Target: Transposase IS116/IS110/IS902 family protein, from Bacillales (the sequence may be one domain of it).

Target sequence: MLDQEIAQRINSYEEDIERLDSIPGIARRMAEQILAEIGTDVKNQFPTAAHLCLWAALVPGHNESAGKRISTRSKKGNKYLRSALTEAAQSVRGSKNYLGALYRRTAGRKGNKRAAIVVAHAILRIAYYLLTRKEMYVDLGEDYFDKQRQVSIVSH

Starting binder sequence: NRRFRRLVRRQRRRLVRAAKRVKKSKNLSAKQLKRIRRAVRRIIRRLKRAIKKYAGKKLSPDDRADYASAKLLLTLAQLLLKYVKKKEKKAKKQ

Modelled complex:
Amino acid sequence: MLDQEIAQRINSYEEDIERLDSIPGIARRMAEQILAEIGTDVKNQFPTAAHLCLWAALVPGHNESAGKRISTRSKKGNKYLRSALTEAAQSVRGSKNYLGALYRRTAGRKGNKRAAIVVAHAILRIAYYLLTRKEMYVDLGEDYFDKQRQVSIVSH
Amino acid sequence: NRRFRRLVRRQRRRLVRAAKRVKKSKNLSAKQLKRIRRAVRRIIRRLKRAIKKYAGKKLSPDDRADYASAKLLLTLAQLLLKYVKKKEKKAKKQ
């Protein structure tokens, strides 16, 4: 890592908070907590969003106790990060946006417990991309899943 | 704990200001770099003291967040210190 990058990381700290705050369900205080847990050197510490999710032990469908699939550095992941993301996931339950739609679709199919995990996972992936790409959140829309179904039907 | 949160926020602002001075200034004198180095060292001392006070304790969610922030800022401040010291040494050779 170049020495000049250090000054840039410090200067972008407030901007990263704003990026995280732009995610539905994440207020500024929670954004500060999330950034403090994952750090400002996200791309170098976590080469992919999947690495970050595995590190936090926030992967749908593979959340077994004993942690066999996450046998690396952390046996239980980061419980503080998971708690914050789960809170954010539950807060978007009724929202008229992509994350709210994802929650309700998953809850209808797999129950509220699974929905919270799925949405928390999505939020963490979104956070990864906003921080690594230096972008603000742009919502995919409440009707995202209807548009995907509509496109599939038209295609065949 | 409002005092802890306020301390962390103050040190964050000071660190950001110090980093901006180092990044934006093309030709900092050894004297200017010395002032920045001293400011960053003060930030480090204050963060270390606060971290030590709360290390190993059960913290409320708010205090945990401030503690995690203080540790992140300490790491960044220590890296900035190394960079500033390196630049100061080069400036003194001239």

Every structure and every outcome below is computed, scored at the interface of a predicted complex, and none has been confirmed by experiment.

## Candidate 1: A19→N

A19→N is predicted to weaken binding to the target, by a plain margin. The current lead remains the starting design.

A19 sits on the binder's helix 1, where its small side chain packs against the target's A7 and I10. The model does not place N19 with confidence, so its new contacts can't be read. A likely reason for the loss is polarity: asparagine is larger than alanine and brings an amide to a spot that alanine fills with a small nonpolar group.

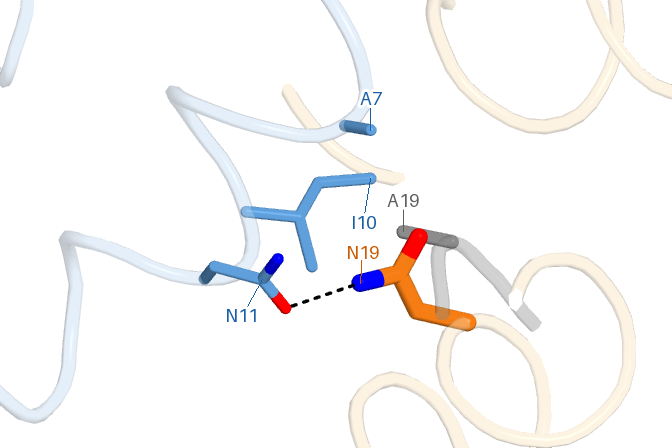
Close-up of A19→N, with the old side chain in gray, the new one in orange and the target's A7, I10 and N11 in blue. The close-ups each come from a single predicted structure, whose polar contacts are dashed; the text goes by what most predictions agree on, which may be fewer bonds.

## Candidate 2: A19→T + R64→Q + Y83→K

Should A19→T + R64→Q + Y83→K be made, recognition of the target is predicted to deteriorate plainly. None of the three mutations is carried forward.

In the current lead, A19 packs on the target's A7 and I10. On helix 3, R64 forms a salt bridge with the target's E37 and packs on its Y80, while Y83 packs on the target's D3. None of the three replacements is positioned confidently. R64→Q removes the positive charge that pairs with E37, which may contribute to the loss, but the mutations arrive together and the blame can't be divided among them.

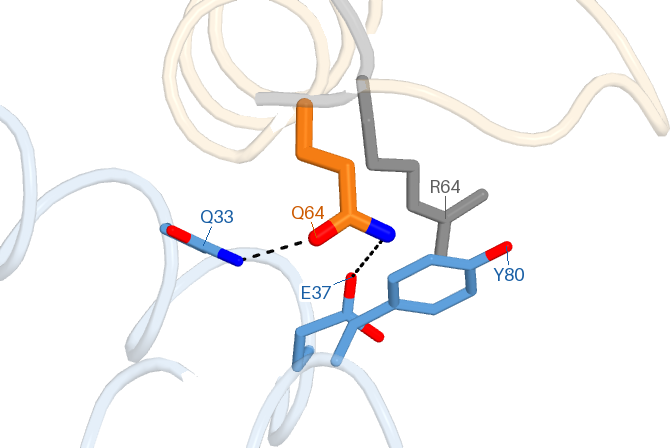
Close-up of R64→Q, one of the three mutations, beside the target's Q33, E37 and Y80.

## Candidate 3: R64→K

Under R64→K, the affinity of this binder is predicted to move plainly downward. The starting design is still the current lead.

This mutation tests position 64 alone. Arginine and lysine are both positively charged, so a partner for the target's E37 is still present in principle. Yet the model gives K64 no dependable placement, and neither the salt bridge to E37 nor the packing on the target's Y80 can be confirmed. The inference is that charge alone does not satisfy this position, and that arginine's larger, flatter end group also matters beside Y80.

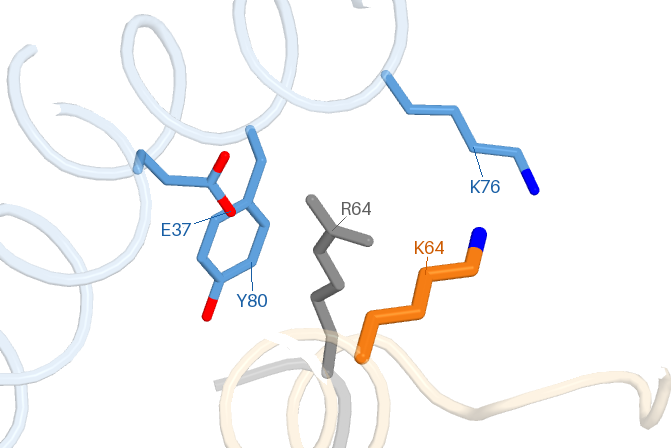
Close-up of R64→K, with the target's E37, K76 and Y80.

## Candidate 4: A68→K

It is A68→K whose consequences for binding are reported here: binding is predicted to improve by a large margin. The current lead is now the starting design with A68→K.

A68, on helix 3, packs on the target's A36 and offers nothing to the acidic residue next to it. K68 gives up that small contact, packs on the target's E37 and forms a salt bridge with it. Other contacts appear too: the binder's R9 gains a salt bridge with the target's E32, R12 reaches the target's I17, and L73 packs on the target's Y13. Opposite charge is the probable reason for the gain at position 68 itself, though the contacts elsewhere may share in it.

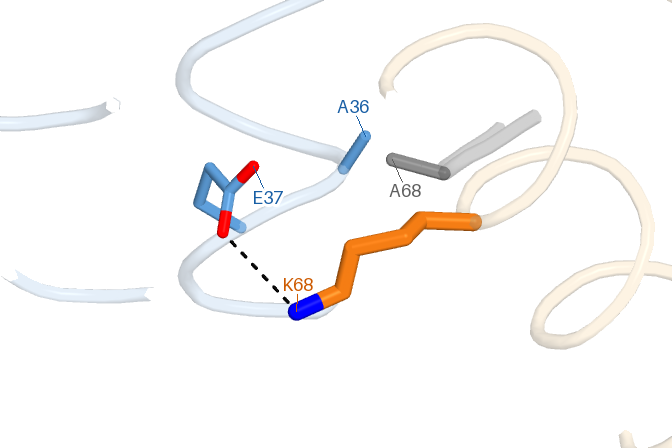
Close-up of A68→K, with the target's A36 and E37.

## Candidate 5: A65→V

With A65→V in place, the binder is predicted to outperform the running best by a plain margin. The current lead now carries A68→K and A65→V.

A65 is on helix 3 and packs on the target's Q33. V65 keeps that contact and adds one with the target's R29. Valine is only slightly larger than alanine and just as nonpolar, so the simplest inference is that a little more side chain covers a little more of the target.

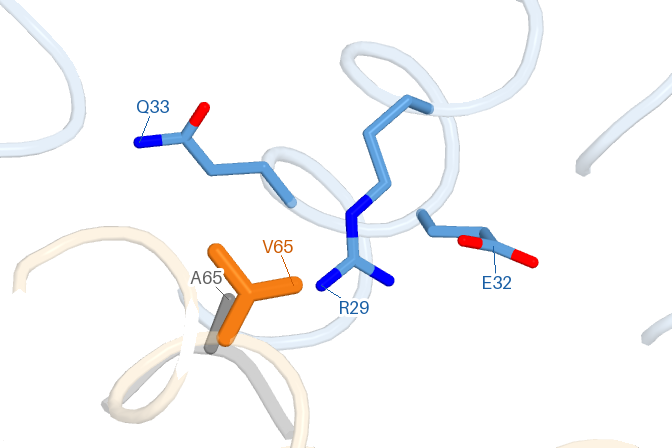
Close-up of A65→V, with the target's R29, E32 and Q33.

## Candidate 6: K23→L + K34→R + L80→F

K23→L + K34→R + L80→F is predicted to strengthen binding to the target, again plainly. All three mutations join A68→K and A65→V in the current lead.

K23, on helix 1, only grazes the target's A7, Q8 and N11. L23 packs firmly on all three and on the target's Q4 as well. On helix 3, L80 packs on the target's I10, whereas F80 reaches I6, A7 and I10. K34, on helix 2, has no lasting contact with the target, and neither does R34. Nearby, Y83 gains packing on the target's I6, while the hydrogen bond from K20's backbone to the target's N11 disappears.

Greater nonpolar contact at positions 23 and 80 is a reasonable explanation, but the three mutations are never separated, so their individual shares are unknown.

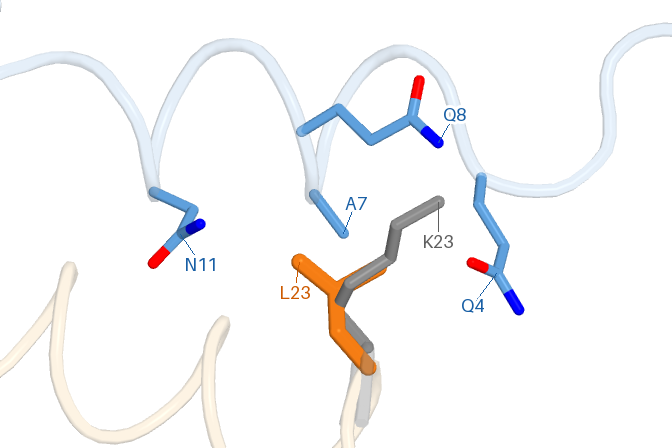
Close-up of K23→L, one of the three mutations, with the target's Q4, A7, Q8 and N11.

## Candidate 7: L79→K

Should L79→K be made, recognition of the target is predicted to continue essentially unaltered. The mutation is not carried forward.

L79, on helix 3, packs on the target's I6. K79 still does, although its positive charge now lies close to another, on the target's R9. Lysine has a long hydrocarbon stretch before its charged end, which probably lets it keep the contact with I6 and offset any cost of the like charges.

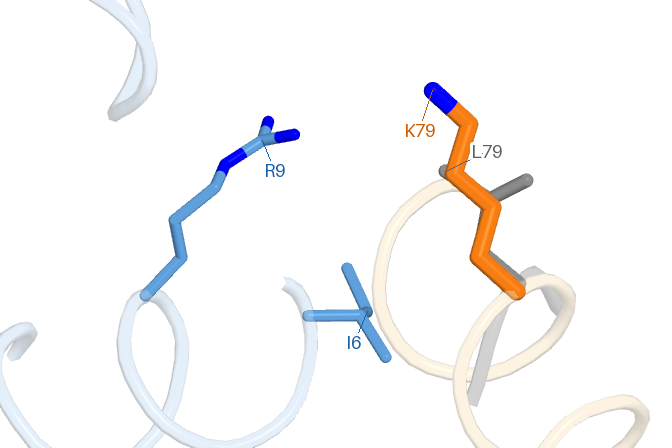
Close-up of L79→K, with the target's I6 and R9.

## Candidate 8: Y83→V

Under Y83→V, the affinity of this binder is not predicted to move appreciably. The current lead keeps Y83.

Y83 lies on helix 3. Its side chain hydrogen-bonds to the backbone of the target's D3 and packs on D3, Q4 and I6. V83 retains only the packing on D3, and the neighboring F80 loses its contact with the target's I6. On paper this is a clear reduction, yet the prediction barely responds, and the contacts do not explain why. The safe reading is that the tyrosine's extra contacts count for less than their number suggests.

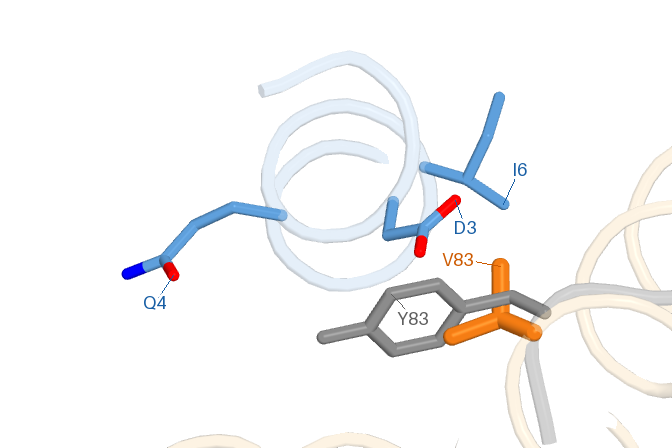
Close-up of Y83→V, with the target's D3, Q4 and I6.

## Candidate 9: D66→Y

It is D66→Y whose consequences for binding are reported here: binding is predicted to worsen plainly. D66 stays in the current lead.

D66, on helix 3, forms a salt bridge with the target's R29. Y66 turns to the target's E32 instead, with a hydrogen bond and packing. Around it, the binder's R5 no longer packs on R29, and the binder's R9 loses both its proximity to R29 and its salt bridge with E32. The likely reason is charge: tyrosine is neutral and can't replace the acid that pairs with R29, and its new contacts with E32 do not make up the difference.

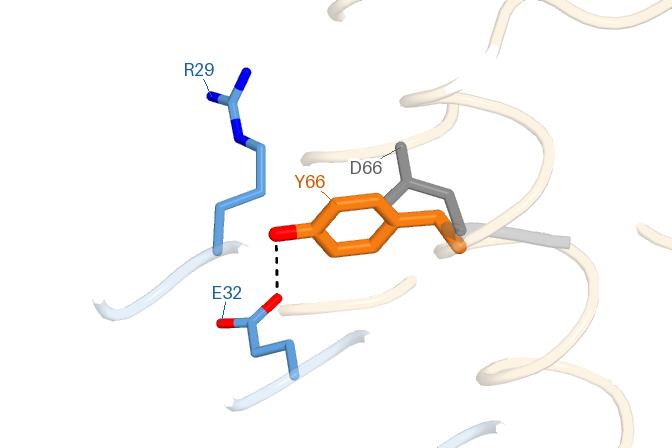
Close-up of D66→Y, with the target's R29 and E32.

## Candidate 10: R12→E + K20→R + F80→M

With R12→E + K20→R + F80→M in place, the binder is predicted to underperform the running best by a plain margin. All three mutations are dropped.

R12, on helix 1, packs on the target's Y13, E14 and I17 and forms salt bridges with E14 and E32, despite lying near the positively charged R28. E12 still packs on Y13 and E14, but now sets one negative charge against another at E14. K20, also on helix 1, packs on the target's N11, and R20 adds a hydrogen bond there. On helix 3, M80 keeps F80's contacts with A7 and I10 but loses I6. The binder's L72 and L76 both lose the target's Y13.

The charge reversal at position 12 is a plausible cause, but this combination doesn't isolate it.

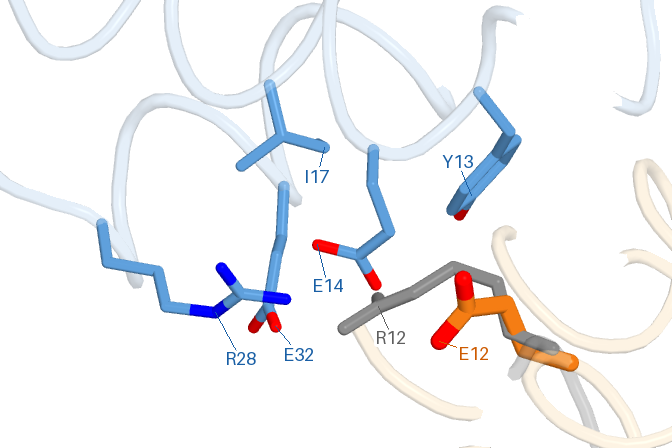
Close-up of R12→E, one of the three mutations, with the target's Y13, E14, I17, R28 and E32.

## Candidate 11: L15→M

L15→M is predicted to leave binding to the target essentially unchanged. L15 stays.

L15 packs on the target's I10 from helix 1, and M15 does the same. The neighboring A19 picks up a contact with the target's N11. Leucine and methionine are both nonpolar and similar in size, which probably accounts for the even result.

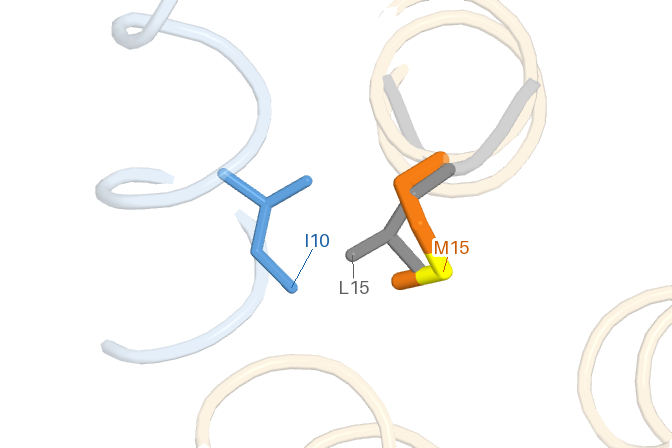
Close-up of L15→M, with the target's I10.

## Candidate 12: L73→E

Should L73→E be made, recognition of the target is predicted to continue much as before. The current lead is unchanged.

L73, on helix 3, packs on the target's Y13, and so does E73. A nonpolar side chain gives way to a negatively charged one, yet the recorded contact survives. That may be why the prediction holds: here, contact with Y13 seems to matter more than being greasy.

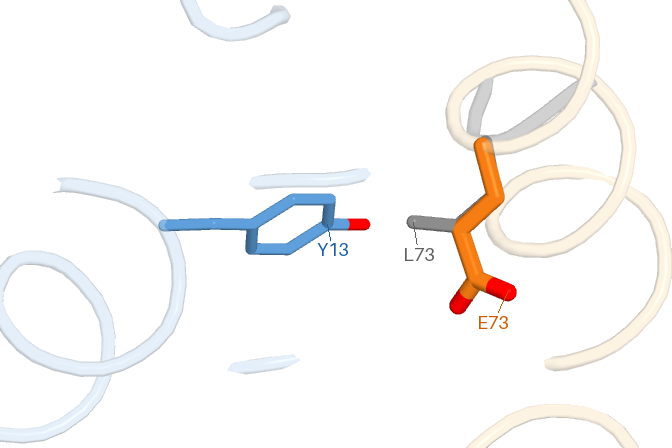
Close-up of L73→E, with the target's Y13.

## Candidate 13: R12→H

Under R12→H, the affinity of this binder is predicted to move sharply downward. R12 is kept.

This mutation takes position 12 alone. R12 packs on the target's Y13, E14 and I17 and forms salt bridges with E14 and E32. H12 holds on to Y13 only. The binder's L72, L73 and L76 also lose their packing on Y13. Histidine is shorter than arginine and mostly uncharged near neutral pH, so the loss of a dependable positive charge facing E14 and E32 is the probable reason.

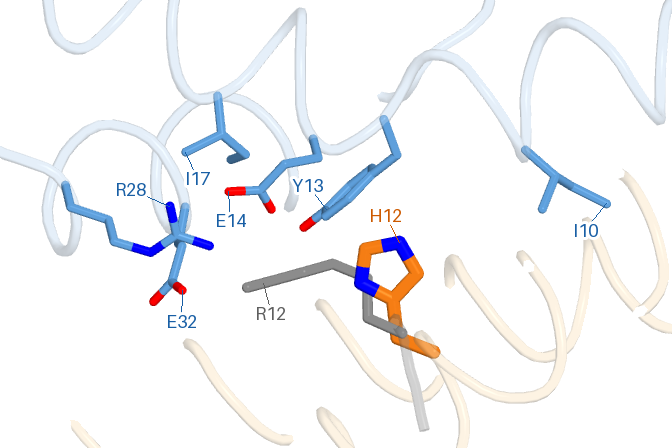
Close-up of R12→H, with the target's I10, Y13, E14, I17, R28 and E32.

## Candidate 14: R12→K

It is R12→K whose consequences for binding are reported here: binding is predicted to hold at about the same level. The current lead keeps arginine.

K12 packs on the target's Y13 and keeps the salt bridge with E14, but gives up the one with E32 and the packing on E14 and I17. It remains near the like-charged R28. The binder's L72 gains a contact with the target's L35. Since lysine holds where histidine fails, a lasting positive charge paired with E14 appears to be the main need at this position.

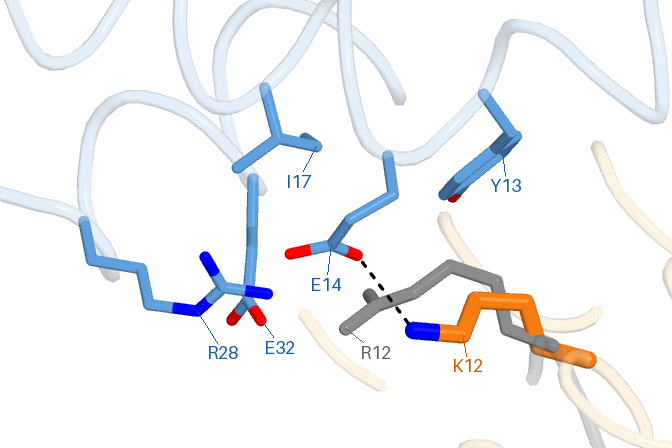
Close-up of R12→K, with the target's Y13, E14, I17, R28 and E32.

## Candidate 15: R64→Y + V65→Q + Y83→N

With R64→Y + V65→Q + Y83→N in place, the binder is predicted to underperform the running best plainly. None of the three is adopted.

All three positions are on helix 3. Y64 still packs on the target's Y80 and touches E37, but a hydrogen bond replaces the salt bridge. Q65 keeps V65's packing on the target's R29 and Q33 and adds a hydrogen bond to R29. N83 keeps the hydrogen bond to D3's backbone but loses the packing on D3, Q4 and I6. Elsewhere, the binder's R9 loses its salt bridge with the target's E32, while K87 gains one with D3.

Losing the positive charge opposite E37 is a likely contributor, though the combination leaves each mutation's share open.

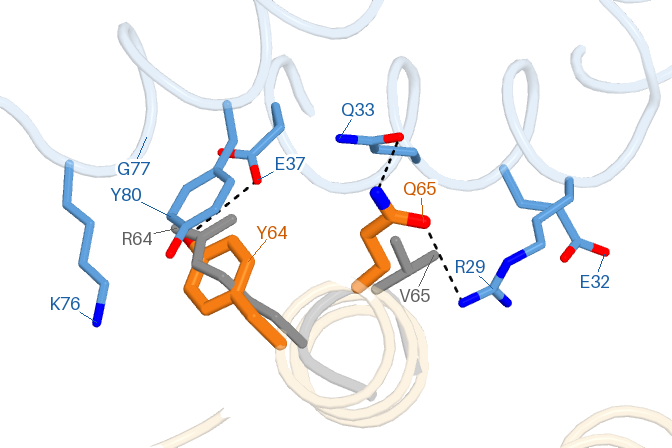
Close-up of R64→Y and V65→Q, with the target's R29, E32, Q33, E37, K76, G77 and Y80.

## The resulting design

The overall best is the lead set by candidate 6: the starting design with K23→L, K34→R, A65→V, A68→K and L80→F. It is predicted to bind far better than the start.

Final binder sequence: NRRFRRLVRRQRRRLVRAAKRVLKSKNLSAKQLRRIRRAVRRIIRRLKRAIKKYAGKKLSPDDRVDYKSAKLLLTLAQLFLKYVKKKEKKAKKQ

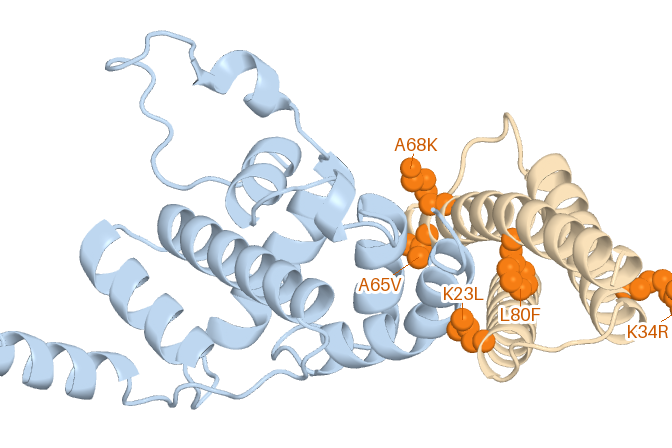
The whole final complex, with the target in pale blue, the binder in pale orange and the side chains that differ from the start as orange spheres.

## What this target wants from a binder

The predictions favor two binder helices, 1 and 3, that match the target's charges and cover its nonpolar patch.

Position 12 needs a lasting positive charge near the target's E14: arginine and lysine score alike, histidine fails badly, and glutamate appears only in a losing combination. Position 64 favors arginine, facing E37 and Y80; even lysine is predicted to be worse. Position 66 favors aspartate, paired with R29. Lysine at 68 brings the largest single gain, although its contact with E37 is not among the confident ones in the final model.

Around the target's I6, A7 and I10, nonpolar side chains fit well. Position 19 favors a small alanine over asparagine. Leucine at 23 and phenylalanine at 80 look helpful, but they were tested only together. Valine at 65 is predicted to beat alanine.

Positions 15, 73 and 79 tolerate the single changes tried, and 83 accepts valine. What the predictions advise against is removing the charges that face E14, E37 or R29, or putting a polar group where A19 packs.